Side-chain substitutions in a nanobody against an odorant-binding protein

The target was general odorant-binding protein 19a-like, from Acalyptratae.

Target sequence: DLYTFIFSFPEVADGIKLGNIPDTKDVKCYINCVLEMMQTMKKGKFLLESSLKQIDLLMPDDYKDDYRAGLQTCKDAVNGIKNNCDAAYALLICIRGEIKRFIFP

Starting nanobody, numbered sequentially along the chain: EVQLQASGGGLVQAGGSLRLSCAASRSLFELRYMGWYRQAPGKQRELVASITSKGGTYYPDSVKGRFAISRDNAENTVYLQMNSLKPEDTAVYYCNTRDRDGESFWGQGTQVTVSS

A model of the two together, with the target as the first chain:
């Protein structure tokens, strides 16, 4: 229904931008959808090389080293995770924790 | 060269608890992301817990609520508290980390055996 949709979605999305990432199925799958649109993930796999290229092309210079190091540190965060939404969640948790100036999306 | 030392495994009855530890050599500046994995005979390694530099954690559903990962920065050590152990938790447990350049480091592994 309309009330549940409006209330749940805007607050969850705003919280994630601020680094509040709830451990729920809806949030995990939202994250997967965003990361796939960003070409960071596809079918549960972390597209590290694509992500590194995007950082080099799109990020301000003073963010690049921080992001590159964090992404490389988190390369294995998705290994052994079969569910795509769980894998996306695990990756985002890792990069939030390893990138000093993390911004999502 | 970095070495990870995983310890704390052993034999325990179902329902019991074990605490694993993984220590890194002090030649590393700082332990960053750390993952605990397990591998049962004939199966592939699977992630069972991870912790980041800022303390964020992840657990798959199979162990969520039963396993707890923590870190002690003063000892440069990461711990895995395993409670309510089940026979299907029987495996060799390994710790893993990566540095800023993406180089991977694995511990030797510690056997955990849960009897029914």
């Amino acid at each position: 229904d309309l009330y549940t949709f409006i209330f749940s979605f805007p607050e969850v999305a705003d919280g994630i931008k601020l680094g509040n990432i709830p451990d729920t199925k809806d949030v995990k799958c939202y994250i997967n959808c965003v990361l796939e649109m960003m070409q960071t993930m596809k079918k549960g796999k972390f597209l590290l090389e694509s992500s590194l290229k995007q950082i080099d092309l799109l990020m301000p210079d003073d963010y690049k080293d921080d992001y590159r190091a964090g992404l490389q540190t988190c390369k294995d965060a998705v290994n052994g995770i079969k569910n795509n939404c769980d894998a996306a969640y695990a990756l985002l948790i890792c990069i939030r924790g390893e990138i000093k100036r993390f911004i999502f999306p | 060269e970095v070495q990870l030392q995983a310890s704390g495994g052993g034999l325990v009855q179902a329902g019991g608890s074990l605490r694993l530890s993984c220590a890194a050599s002090r030649s590393l500046f700082e332990l960053r992301y750390m993952g605990w994995y397990r591998q049962a005979p004939g199966k592939q390694r699977e992630l069972v817990a991870s912790i980041t530099s800022k303390g964020g954690t992840y657990y798959p559903d199979s162990v969520k609520g039963r396993f707890a990962i923590s870190r002690d920065n003063a000892e440069n050590t990461v711990y895995l508290q395993m409670n309510s152990l089940k026979p299907e938790d029987t495996a060799v447990y390994y710790c893993n980390t990566r540095d800023r350049d993406g180089e991977s480091f694995w511990g030797q592994g510690t056997q955990v055996t849960v009897s029914s």

All structures and binding outcomes described here were computational estimates, and none was measured.

The first design changed T to I at position 57, in the binder's CDR2, where the threonine only grazed the target's I93. The substitution produced much weaker predicted binding. No reliable placement on the target emerged, and so slight an original contact did not explain the loss. The starting design was kept.

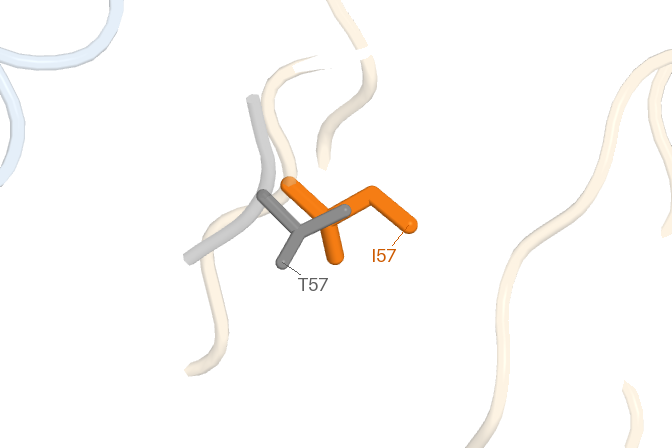
T to I at position 57, with the old side chain gray and the new one orange; target residues, blue in other close-ups, are too distant to be drawn. These views use one predicted model apiece and draw its polar contacts as dashes; a bond that most other predictions lack is treated as absent in the text.

The next design combined Y to E at position 33, in CDR1, with K to L at position 54, in CDR2. Y33 had rested against the target's A77, C94 and E98 and hydrogen-bonded to E98 through its backbone. K54 had lain against the target's G97 and hydrogen-bonded to the backbone of R96 and I99. The pair seemed to hurt predicted binding severely, leaving no dependable complex, and was dropped. Glutamate may have been repelled by E98, and a leucine side chain cannot donate hydrogen bonds, but their effects could not be separated.

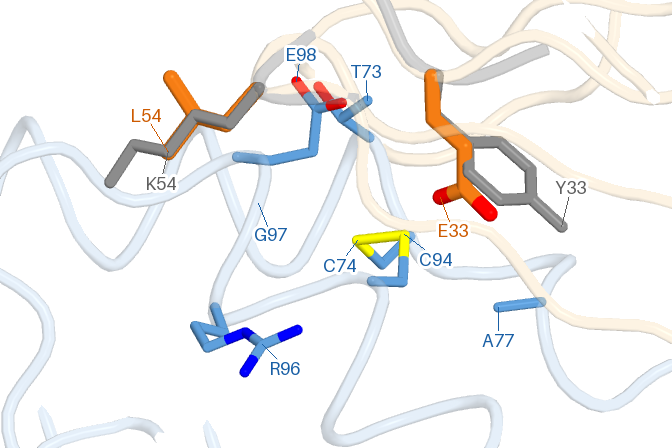
Y to E at position 33 and K to L at position 54, laid onto the earlier pose, with target residues including A77, C94, R96, G97 and E98.

In CDR3, D to Y at position 101 replaced an aspartate that lightly brushed the target's Q72. Per the model, this probably enhanced recognition of the target, and the variant became the best design so far. The tyrosine remained just as peripheral. Elsewhere, the binder's K54 gained a hydrogen bond from its backbone to that of the target's G97, while the binder's Y33 stopped packing against E98. Removing a negative charge near several acidic target residues may have helped, although the local contacts offered no clear explanation.

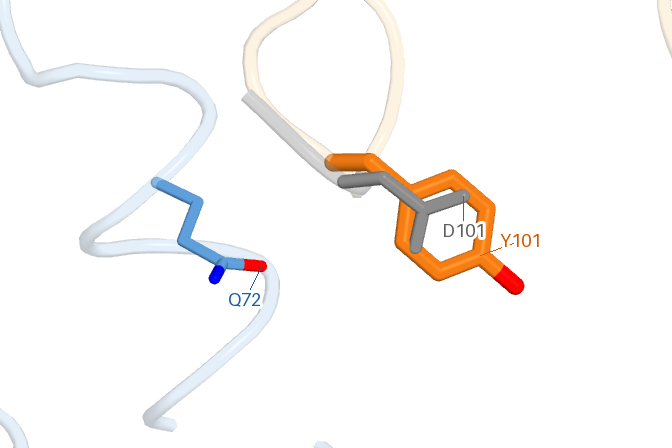
D to Y at position 101, with the target's Q72.

With Y101 carried forward, S to D at position 53 altered a CDR2 serine that hydrogen-bonded to the target's E98 through both backbone and side chain. The result was far weaker computed binding, and serine was retained. The variant could not be positioned with confidence, plausibly because a hydroxyl donor had given way to a carboxylate facing another carboxylate.

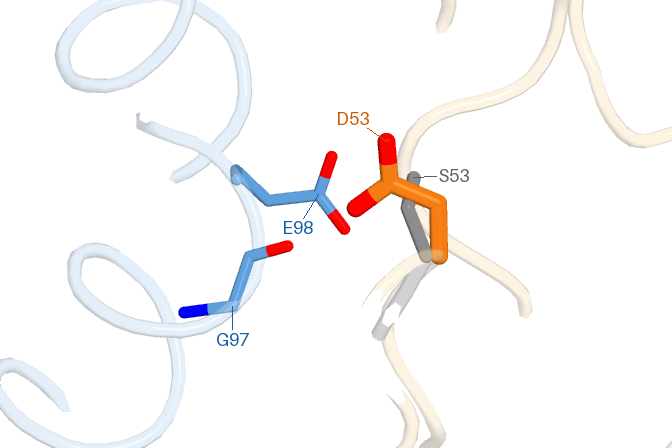
S to D at position 53, laid onto the earlier pose beside the target's G97 and E98.

G to A at position 56 added a methyl group to a CDR2 residue with no consistent target contact. This seemed to hurt modelled binding greatly and was not kept. The alanine made only glancing contact with the target's I93 and R96. The loop may have needed a backbone conformation that glycine adopts more readily than other residues.

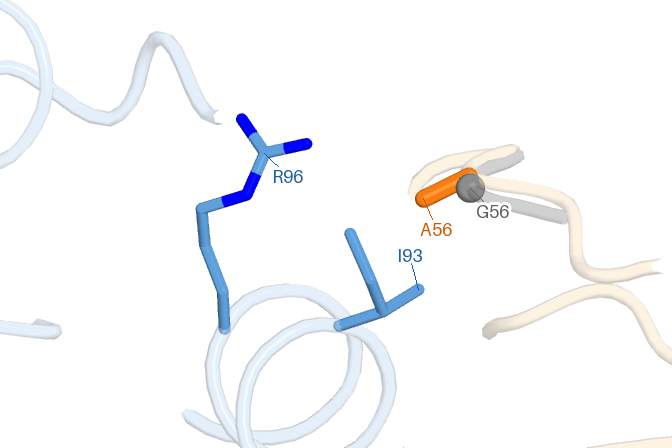
G to A at position 56, with the target's I93 and R96.

Y to R at position 58 replaced a CDR2 ring that lay against the target's I81, Y89 and A90. According to the model, recognition was probably badly impaired, and tyrosine stayed. No convincing bound arrangement was found. This largely nonpolar patch presumably suited an aromatic ring better than a charged group that is costly to withdraw from water.

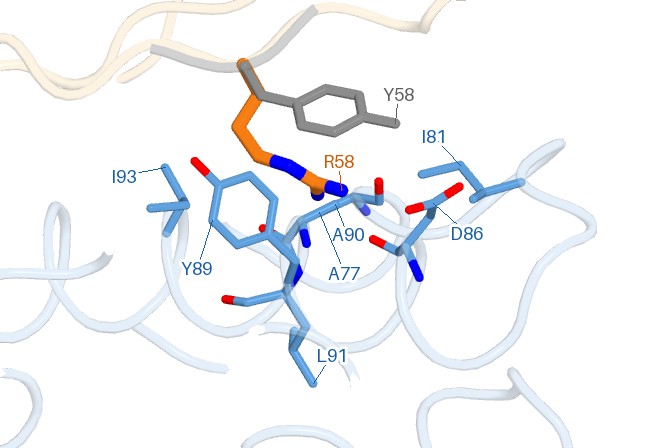
Y to R at position 58, laid onto the earlier pose among target residues including I81, Y89 and A90.

Another design made the substitution G to S at position 56, where glycine still had no stable partner on the target. It produced weaker predicted binding and was set aside, although the loss was smaller than with alanine. The serine formed a hydrogen bond to the target's R96, which may have partly repaid the cost of placing a side chain there.

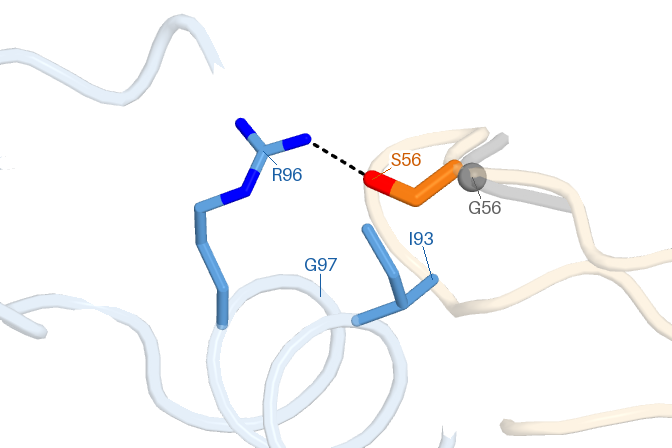
G to S at position 56, with the target's I93, R96 and G97.

Y to W at position 33 was then paired with R to K at position 100, in CDR3. At this stage Y33 contacted the target's C94 and kept its backbone hydrogen bond to E98, while R100 formed a salt bridge with the target's D65 and leaned on A69. Together the substitutions seemed to help predicted binding, and both joined Y101 in the best design so far.

W33 spread across the target's D76, A77, C94 and E98 and preserved the backbone bond, whereas the binder's K100 kept the A69 contact without the salt bridge. In the binder's framework, Y37 gained a hydrogen bond to the backbone of the target's D76 and packing against N79, and L47 formed a backbone-to-backbone hydrogen bond with the target's G80. The binder's D61 no longer lay near the like-charged target D86. Packing of binder T52 on target E98 was lost, as was the backbone bond between binder K54 and target G97. The larger ring plausibly covered the helical surface more fully, but neither substitution was tested alone.

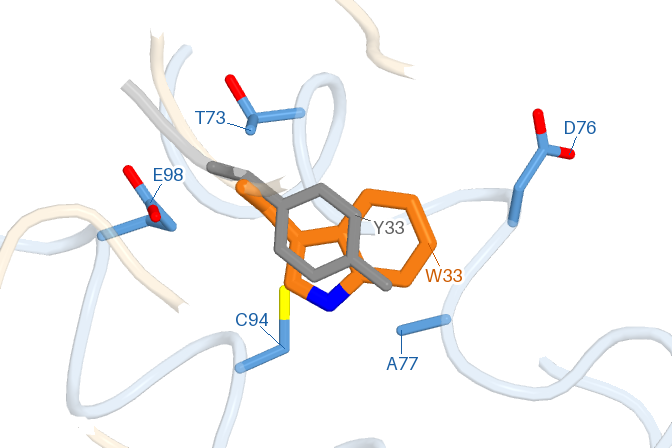
Y to W at position 33, with the target's T73, D76, A77, C94 and E98.

The following design joined M to S at position 34, in CDR1, with K to R at position 54. M34 had no persistent target contact, while K54 still bonded to the backbone of the target's R96 and I99 and rested on G97. Per the model, the pair probably left recognition about the same, and it was not adopted. S34 made no steady contact either, and R54 reproduced the lysine's interactions, suggesting that either long, basic donor could serve. The binder lost its R32 salt bridge and W33 packing with the target's E98, along with Y37 packing on the target's N79, at little apparent net cost.

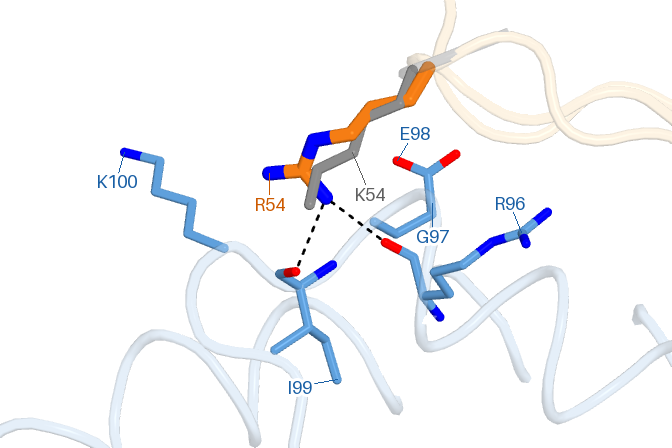
K to R at position 54, with the target's R96, G97, E98, I99 and K100.

G to A at position 56 was tried again, now in the presence of W33 and K100, with the glycine just reaching the target's I93. It produced much weaker computed binding and was rejected. Alanine likewise only skimmed I93, and the binder's S53 gained a hydrogen bond to the backbone of the target's G97. These contacts did not account for the loss, which again suggested a conformational need for glycine.

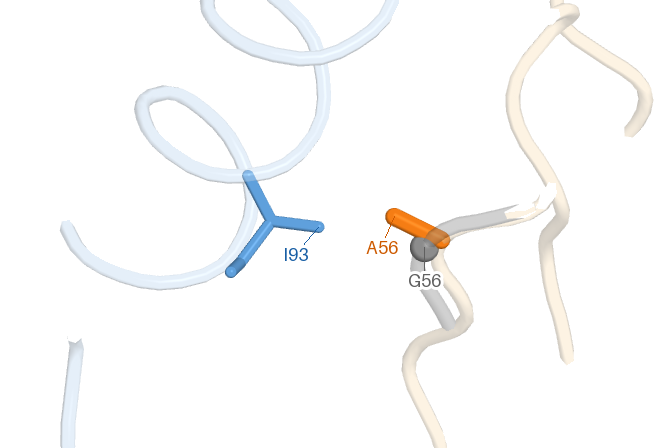
G to A at position 56, with the target's I93.

K to F at position 100 replaced the binder lysine that rested on the target's A69. This appeared very damaging to predicted binding, so lysine remained. The model gave no trustworthy complex. Since arginine and lysine had both been accommodated, the site probably favored a flexible, positive side chain over a rigid, nonpolar ring.

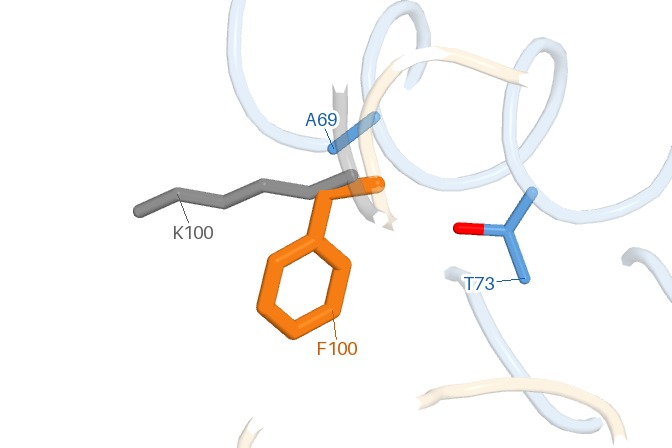
K to F at position 100, laid onto the earlier pose beside the target's A69 and T73.

S to H at position 53 put an imidazole ring in place of the hydroxyl that bonded to the target's E98. The model indicated that recognition was probably greatly impaired, and the substitution was discarded. The binding geometry became uncertain. Although histidine can donate a hydrogen bond, it may have been too bulky to do so here.

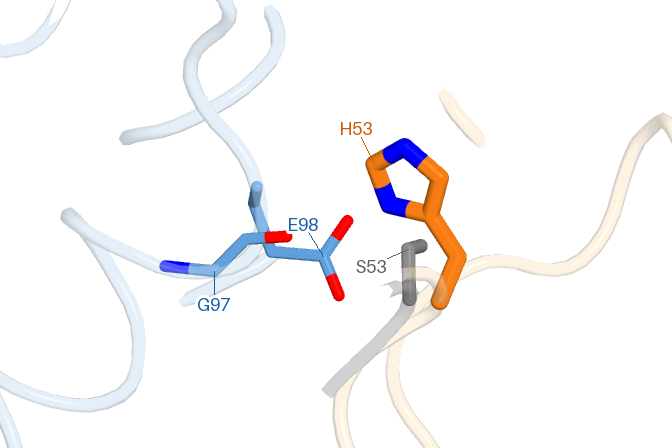
S to H at position 53, with the target's G97 and E98.

In CDR3, R to Y at position 98 replaced an arginine that lay along the target's T73, K75 and D76, forming a salt bridge with D76 but sitting near the positive charge of K75. The outcome was far weaker predicted binding, and the best design so far was unchanged. No well-defined complex emerged. The stiff ring may have fitted poorly where arginine could bend, though this design alone could not distinguish that from loss of the salt bridge.

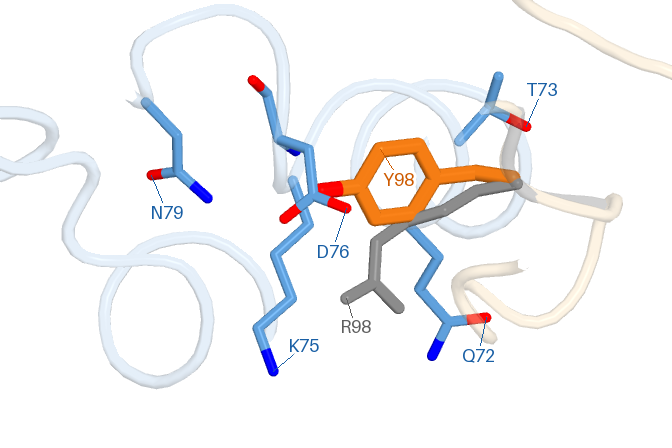
R to Y at position 98, laid onto the earlier pose with the target's Q72, T73, K75, D76 and N79.

S to N at position 53 exchanged the serine bonded to the target's E98 for a neutral amide. This seemed to harm modelled binding severely, with no reliable docking, and serine was again kept. Taken with aspartate and histidine, the result suggested that charge was not the only constraint, and that the small size and geometry of the hydroxyl mattered.

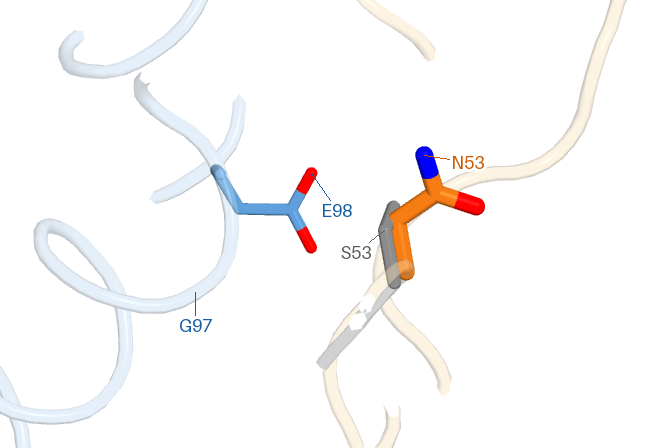
S to N at position 53, with the target's G97 and E98.

R to G at position 98 removed the side chain that contacted the target's T73 and K75 and paired with D76. Per the model, this probably enhanced recognition, and it was carried forward into the best design so far. G98 made only faint contact with T73. The binder's G102 gained a backbone hydrogen bond to the target's K75, while the binder's D99 lost its backbone bond to T73. Relief of crowding or of repulsion from K75 may have let the loop settle differently. The salt bridge thus appeared dispensable, making poor fit the likelier problem with tyrosine.

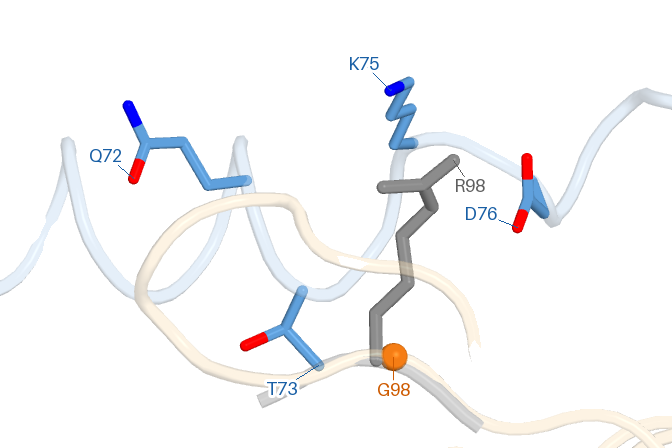
R to G at position 98, with the target's Q72, T73, K75 and D76.

T to S at position 52, in CDR2, was combined with G to Y at position 102, in CDR3. T52 had nestled against the target's I93, C94 and G97, and G102 had supplied the backbone bond to the target's K75. The pair produced much weaker predicted binding, without a credible bound structure, and was not retained. Losing the threonine methyl may have loosened packing, or tyrosine may have disturbed CDR3, but neither cause was isolated.

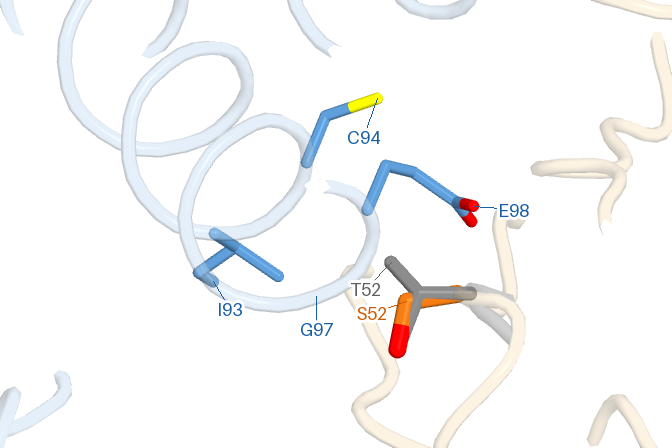
T to S at position 52, laid onto the earlier pose with the target's I93, C94, G97 and E98.

The best design overall carried Y to W at position 33, R to G at position 98, R to K at position 100 and D to Y at position 101. Its interface was modelled with confidence, and its predicted binding was far better than that of the starting nanobody.

Final sequence: EVQLQASGGGLVQAGGSLRLSCAASRSLFELRWMGWYRQAPGKQRELVASITSKGGTYYPDSVKGRFAISRDNAENTVYLQMNSLKPEDTAVYYCNTGDKYGESFWGQGTQVTVSS

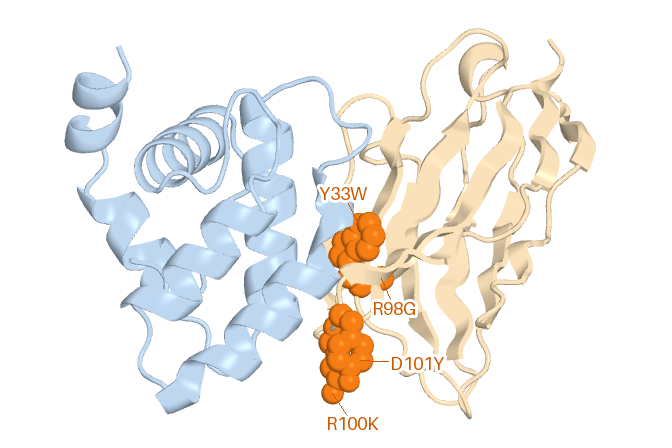
The whole final complex, with the target pale blue, the binder pale orange and the side chains that differ from the start shown as orange spheres.

Overall, the predictions favored aromatic residues at binder positions 33 and 58, with tryptophan over the target's D76, A77, C94 and E98 and tyrosine on I81, Y89 and A90. In CDR2 they favored serine at 53 to bond with the target's E98, lysine or arginine at 54 to reach the target backbone, and glycine at 56. Threonine at 52 supplied close packing, and the binder's framework extended the interface through Y37, L47 and a salt bridge from K64 to the target's D23. In CDR3 the preferred combination was glycine at 98, a flexible basic residue at 100 and tyrosine rather than aspartate at 101, with the backbone of G102 bonding to the target's K75.

The predictions argued against larger or acidic residues at binder position 53, alanine or serine at 56, isoleucine at 57, arginine at 58, and aromatic rings at 98 or 100. Glutamate at 33 with leucine at 54, and serine at 52 with tyrosine at 102, were disfavored as pairs. On this surface, shape and backbone fit appeared to count for more in predicted binding than keeping every salt bridge.